The binder covers a mostly looped surface of its target, a cupin type-1 domain-containing protein from leotiomyceta. Exposed aromatic and aliphatic side chains lie there among several positively charged ones.

Target sequence: MASTEMTTIAPPEQYVLPATKYCPNSEMPVLIYRNVLPHPRSEKTVQEWIEKNGWFRAGIVWPAVYRRHFHPNVHECYAVLSGSSEVLMGVGKLDDAATPNSKASSQLGLLLTLREGDVIIHPAGTGHSNISDEGRYRYLSFFPEGSPKWISENGDKPLEDYGEMWEQIKNVPMPQDPVTGGKGHLTRAWKGGSGDD

The binder is a nanobody, with variable loops called CDRs set on a framework.

Starting sequence: QVQLVESGGGLVQAGGSLRLSCAASGRGFILETVGWFRQAPGKERDIVAAIDFDLGEIYYADSVKGRFTISRDNAKNTVYLQMNSLKPEDTAVYYCNASFKSPVTGRSYPSWGQGTQVTVSS

Modelled complex:
Amino acid sequence: MASTEMTTIAPPEQYVLPATKYCPNSEMPVLIYRNVLPHPRSEKTVQEWIEKNGWFRAGIVWPAVYRRHFHPNVHECYAVLSGSSEVLMGVGKLDDAATPNSKASSQLGLLLTLREGDVIIHPAGTGHSNISDEGRYRYLSFFPEGSPKWISENGDKPLEDYGEMWEQIKNVPMPQDPVTGGKGHLTRAWKGGSGDD
Amino acid sequence: QVQLVESGGGLVQAGGSLRLSCAASGRGFILETVGWFRQAPGKERDIVAAIDFDLGEIYYADSVKGRFTISRDNAKNTVYLQMNSLKPEDTAVYYCNASFKSPVTGRSYPSWGQGTQVTVSS
């Protein structure tokens, strides 16, 4: 039997984000597990729960971070401890992006809501930022075992100006699934897309 | 193994200033990020300001923007919080929280300081 926890946890939402002029994104989808964190949703409990699956906390207890950014050299996972936030995915600083109130057809990016109890996994290269903070949005950030110090890029120059970024993104190792452990929904989603199973 | 020590708290009149320090000590670790948090009696611990050591990226809570400034001294592994125009509602225990990275294992280790009291009298 594979990990028993995978069979009891609902499959994550998946979002493939196309590259923009200023943000590479990834062919691997962003994954969101909704409301999966154990109670109590404290710093200690959540950290211990995620870290059993080969992802390790870095940074502080984060508030909303409004600066658009991406990390070409690491995969990243957030676990939301409290509150909620609208998040803007898949765009860099200079992209003309969707807003909560409207989206013109030329505007880029994906607006999502993250709430207490959610776990989001974004592959290397994925643009992300918060655009709101409801109810003291707080989260922990995790990286797979063995990850280097993250590089942070803002998307303030065209992708052509970055040299070998795509190779860097492609070469980030496949991690365990932070929610189910082992080979879980993450492994299937990131190895082959539709039809691989 | 890695220790964080806050200092610089005290009693100050409204409108006054204080400078808090968070000094990190220990060997074989790289300081990644530091945040200042505060907890008033009966309230939850809340973020005040944060800084990433590599990128120099800075966050401030809305309640302190324009009054508080976070800064760093990489040579001393120390982060400062300059608090100006203090108000009675800034009264709290101030804590630093930091993430350290081991260059040997690649893992990061969070740590909290013991806290320093700031009291702002009217």

Residues are numbered sequentially along each chain, without an antibody numbering scheme. All structures and binding outcomes here come from computation, not measurement.

At the start, the nanobody's CDR1 meets the target's Ile60, Trp62, Lys149 and Trp150. CDR2 reaches Pro63, Arg67, Lys149 and Ser152, CDR3 runs along Phe56 to Ile60, and framework acids pair with Arg136 and Arg138. Each variant is built from the best design so far, the incumbent, and compared with it.

What happens when T33D puts an acid into CDR1?

Prediction: The variant ranks higher and becomes the incumbent. The binder's Thr33 rests against the target's Ile60 and Trp62; aspartate keeps both contacts and adds Gly59. Elsewhere, the binder's Asn97 gains a hydrogen bond to the target's Val61 backbone, and its Asp54 trades contact with Lys149 for a hydrogen bond to Ser152. The benefit may come from a better seating of the whole interface.

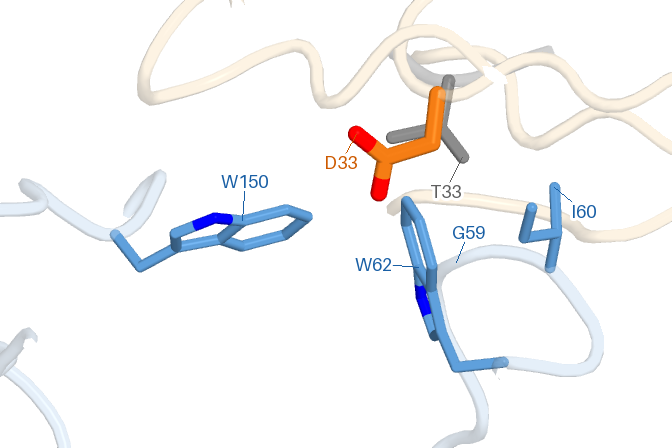
T33D near the target's Gly59, Ile60 and Trp62, with the old side chain gray, the new one orange and target residues blue. Only one of the repeated predictions is pictured each time, with dashes for its possible hydrogen bonds; the text goes by what most predictions agree on, which may be fewer bonds.

How does CDR3 respond to a proline, introduced by A98P?

Prediction: The modelled interaction gets much weaker, so Ala98 stays. The alanine only grazes the target's Ile60, and proline makes no lasting contact. Next door, the binder's Asn97 loses its hold on Ile60 and Val61, while its Trp112 loses a hydrogen bond to the target's Glu43. Proline restricts the backbone and lacks an amide hydrogen, so it probably distorts the base of the loop.

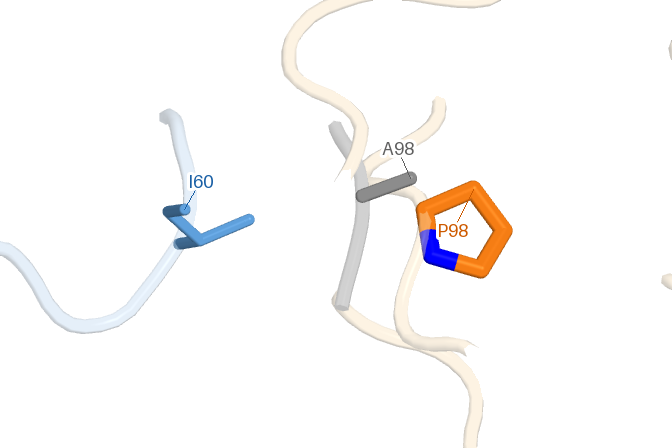
A98P beside the target's Ile60.

What follows from removing a CDR3 side chain with S108G?

Prediction: This replacement is predicted to improve binding and is carried forward. Serine touches the target's Ala58, whereas glycine has no steady partner. The binder's Leu55 gains a backbone hydrogen bond to the target's Arg67, but bonds to Ser152 and Gly59 disappear. These contacts do not clearly explain the gain.

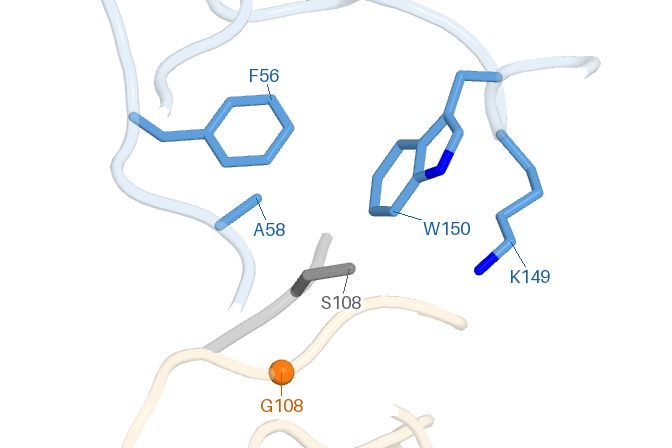
S108G with the target's Phe56, Ala58, Lys149 and Trp150.

What does adding a side chain in CDR1 through G35S do?

Prediction: The variant ranks far lower, and Gly35 remains. The glycine just brushes the target's Ile60; with serine, no reliable binding pose emerges. There may be no room here for a side chain, though that cannot be checked without a trustworthy pose.

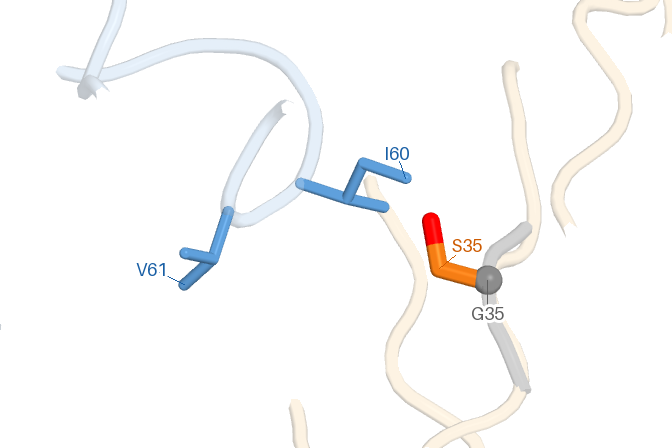
G35S, laid onto the incumbent's pose, near the target's Ile60 and Val61.

How does the shorter, uncharged side chain of R107T fare in CDR3?

Prediction: The modelled interaction gets weaker, so the arginine is kept. The binder's Arg107 lies against the target's Phe56 and forms a salt bridge with Glu145, while threonine holds neither. Arginine's reach and positive charge seem to suit this pairing of an aromatic ring and an acid.

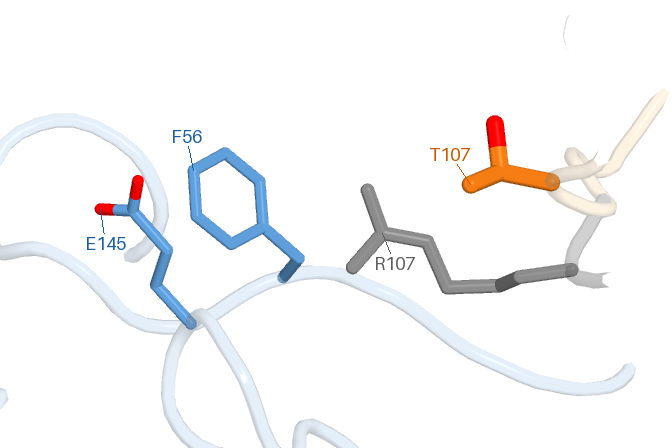
R107T with the target's Phe56 and Glu145.

What comes of P110Y, which places an aromatic ring late in CDR3?

Prediction: It is predicted to impair binding severely and is dropped. The binder's Pro110 leans on the target's Arg57. Tyrosine keeps that contact and also reaches Glu43 and Gln47, but the binder's Asn97 loses its hydrogen bond to the Val61 backbone. Proline's rigidity may shape the loop in a way that extra contact cannot replace.

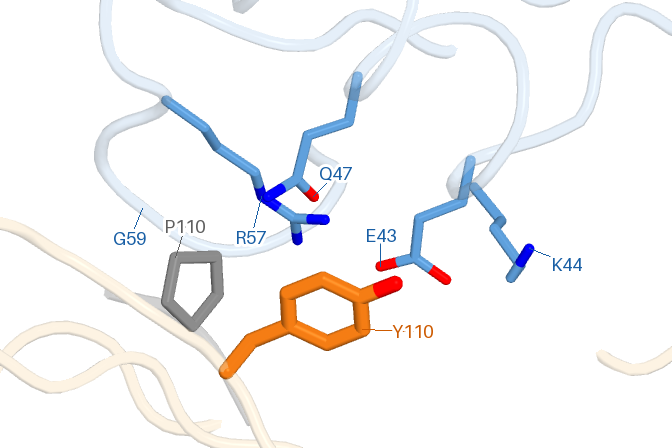
P110Y with the target's Glu43, Gln47 and Arg57.

What happens when D54F exchanges a CDR2 acid for a hydrophobic ring?

Prediction: The variant ranks far below the incumbent, which stands. In the incumbent, Asp54 hydrogen-bonds to the target's Trp150. Phenylalanine presses against Trp150 and Ser152 but cannot make that bond, and the neighboring Leu55 loses its backbone bond to the target's Arg67. This spot appears to value polar bonding over bulk.

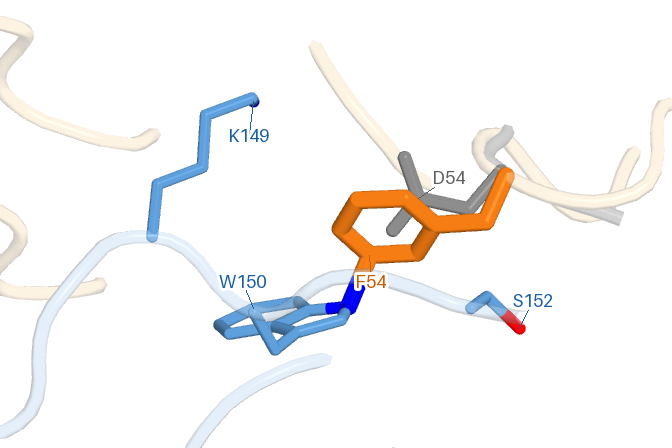
D54F with the target's Lys149, Trp150 and Ser152.

How does a larger side chain in CDR1, through D33Y, compare?

Prediction: The modelled interaction becomes far weaker, and Asp33 is retained. Aspartate sits against the target's Trp62, whereas the tyrosine variant finds no dependable pose. Since threonine and aspartate both fit here, the ring is probably too large.

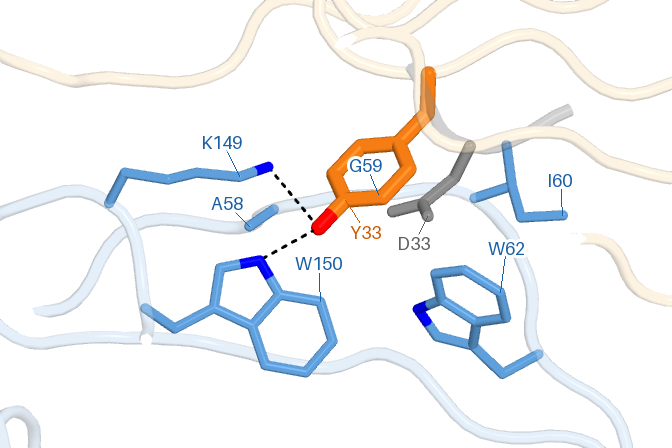
D33Y among the target's Gly59, Ile60, Trp62 and Trp150.

What about a small, neutral, polar residue in CDR2, as in D54T?

Prediction: This variant ranks far lower and is set aside. Aspartate's hydrogen bond to the target's Trp150 gives way to a glancing contact, and the binder's Glu32 loses its salt bridge with Lys149. Taken with the phenylalanine result, this suggests that the carboxylate itself matters, perhaps partly because the positive Lys149 is close by.

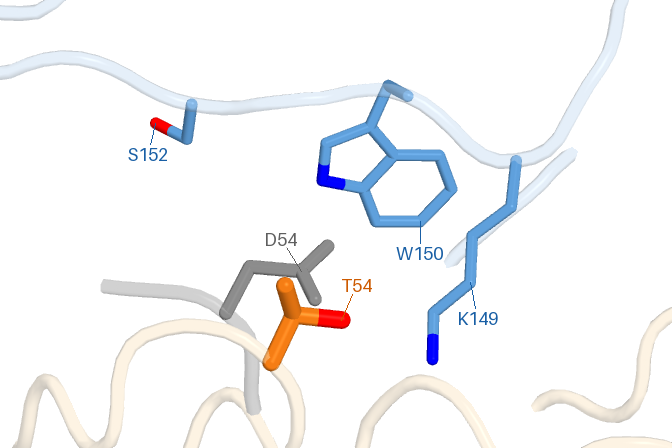
D54T with the target's Lys149, Trp150 and Ser152.

What is the effect of taking a hydroxyl out of CDR3 with S99A?

Prediction: The ranking is essentially unchanged, so the incumbent keeps Ser99. Serine and alanine both rest on the target's Gly59, although CDR2 sheds contacts with Ser152 and Arg67. The hydroxyl seems dispensable in this design.

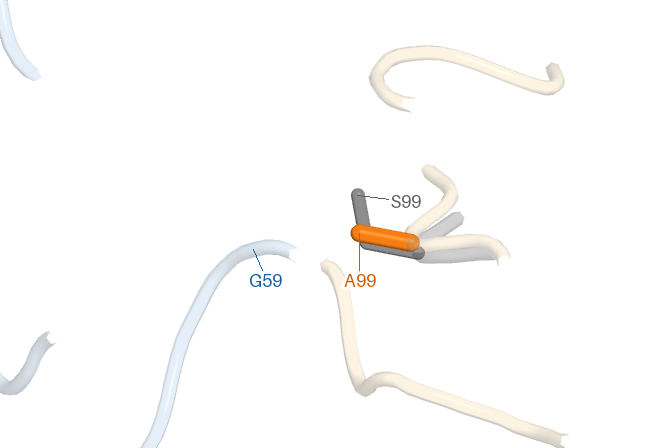
S99A beside the target's Gly59.

What does K101W, a change from lysine to tryptophan in CDR3, bring?

Prediction: The modelled interaction gets stronger, and this variant takes over as incumbent. The binder's Lys101 has no stable partner, but tryptophan settles against the target's Lys149 and Trp150. The binder's Glu32 also draws close to both, and its Ser99 regains a hydrogen bond to the Gly59 backbone. The broad ring probably covers nonpolar surface while removing a positive charge near Lys149.

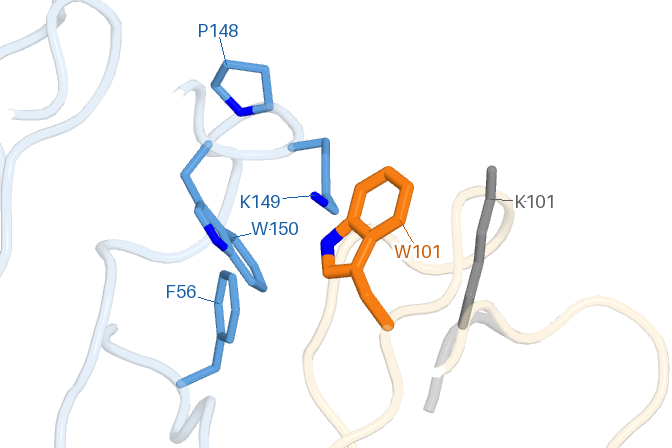
K101W with the target's Phe56, Pro148, Lys149 and Trp150.

How do L55I in CDR2 and G108A in CDR3 fare together?

Prediction: The pair ranks higher, and both replacements enter the incumbent. The binder's Leu55 touches the target's His69 and Ser152 and makes a backbone bond to Arg67; isoleucine keeps only His69. Where Gly108 skims the target's Phe56 and Arg57, alanine nestles against Phe56, Ala58 and Trp150. The binder's Asp33 also gains a hydrogen bond to the Ile60 backbone. The new methyl group may fill a small hollow, but neither replacement is tested alone, so neither can take the credit.

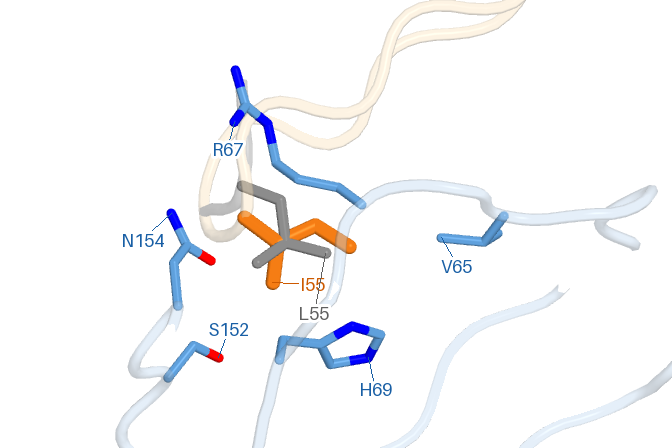
L55I with the target's Arg67, His69 and Ser152.

What happens when W101D brings a negative charge into CDR3?

Prediction: The replacement is predicted to impair binding greatly, so Trp101 stays. The tryptophan now spans the target's Phe56, Pro148, Lys149 and Trp150, and aspartate exchanges all of that for a salt bridge with Lys149. The binder's Glu32 and Asp33 lose contacts too. With both lysine and aspartate ranking below tryptophan, nonpolar coverage appears to matter more here than either charge.

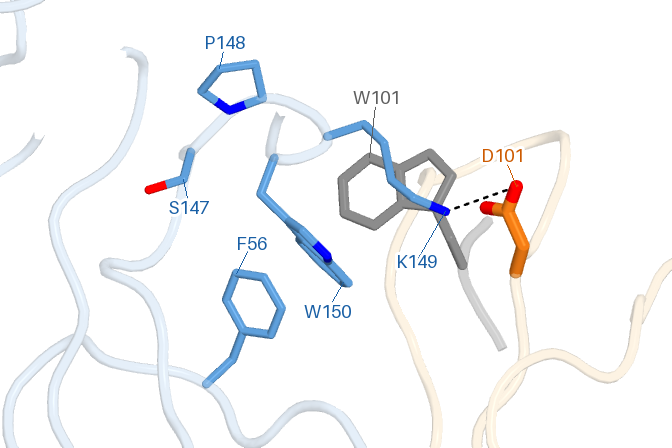
W101D with the target's Phe56, Pro148, Lys149 and Trp150.

What follows from making CDR3 more polar with G106N and A108S?

Prediction: The variant ranks about level with the incumbent and is not adopted. Like the glycine before it, the binder's Asn106 only grazes the target's Phe56 and Ser147. Ser108 keeps Phe56 and Ala58 but lets go of Trp150, and the binder's Glu32 loses its salt bridge with Lys149. The combination seems tolerated, though the separate effects are unknown.

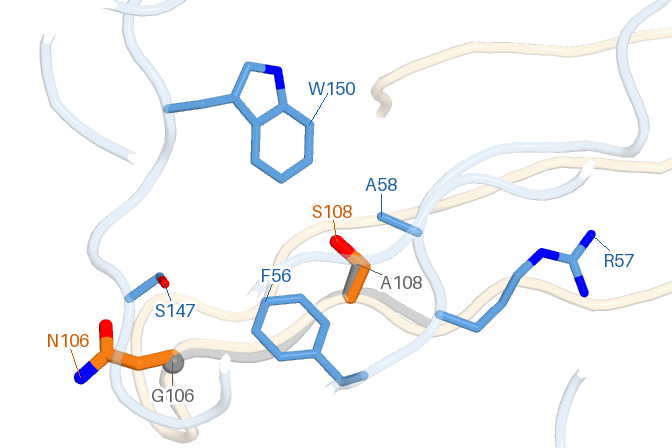
G106N and A108S with the target's Phe56, Ala58, Ser147 and Trp150.

How does turning an amide into an acid with N97D play out at the base of CDR3?

Prediction: The modelled interaction stays about as strong, and Asn97 is kept. Asparagine touches the target's Ile60 and hydrogen-bonds to the Val61 backbone. Aspartate loses both and sits near the like-charged Glu43, which no longer hydrogen-bonds to the binder's Trp112. The contacts do not explain why this costs so little.

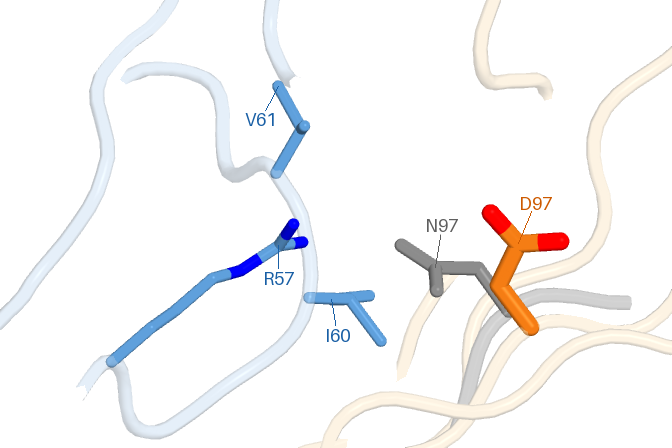
N97D with the target's Arg57, Ile60 and Val61.

The best design overall carries T33D, L55I, K101W and, by way of glycine, S108A. It ranks far above the start, and its interface is modelled with confidence.

Final sequence: QVQLVESGGGLVQAGGSLRLSCAASGRGFILEDVGWFRQAPGKERDIVAAIDFDIGEIYYADSVKGRFTISRDNAKNTVYLQMNSLKPEDTAVYYCNASFWSPVTGRAYPSWGQGTQVTVSS

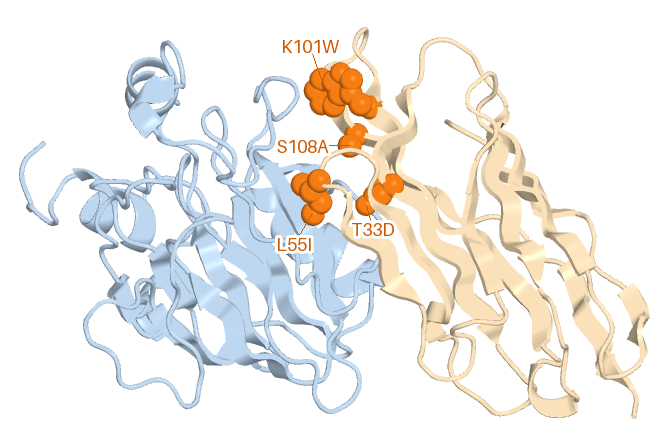
The final complex, with the target pale blue, the binder pale orange and side chains that differ from the start as orange spheres.

For this target, the predictions favor a broad aromatic side chain at binder position 101, covering the target's Phe56, Pro148, Lys149 and Trp150, with a small residue at 108 alongside. They favor aspartate at 33, against the target's Gly59, Ile60 and Trp62, and at 54, near Trp150 and Ser152. Arginine suits 107, beside the target's Phe56, and proline suits 110, beside Arg57. The binder's Glu32 and Asp46 supply salt bridges to the target's Lys149 and to Arg136 and Arg138, though neither is varied here.

Positions 97, 99 and 106 tolerate the replacements tried. The predictions argue against bulky rings at 33, 54 and 110, threonine at 54 or 107, a charged residue at 101, proline at 98, and even a side chain as small as serine's at 35.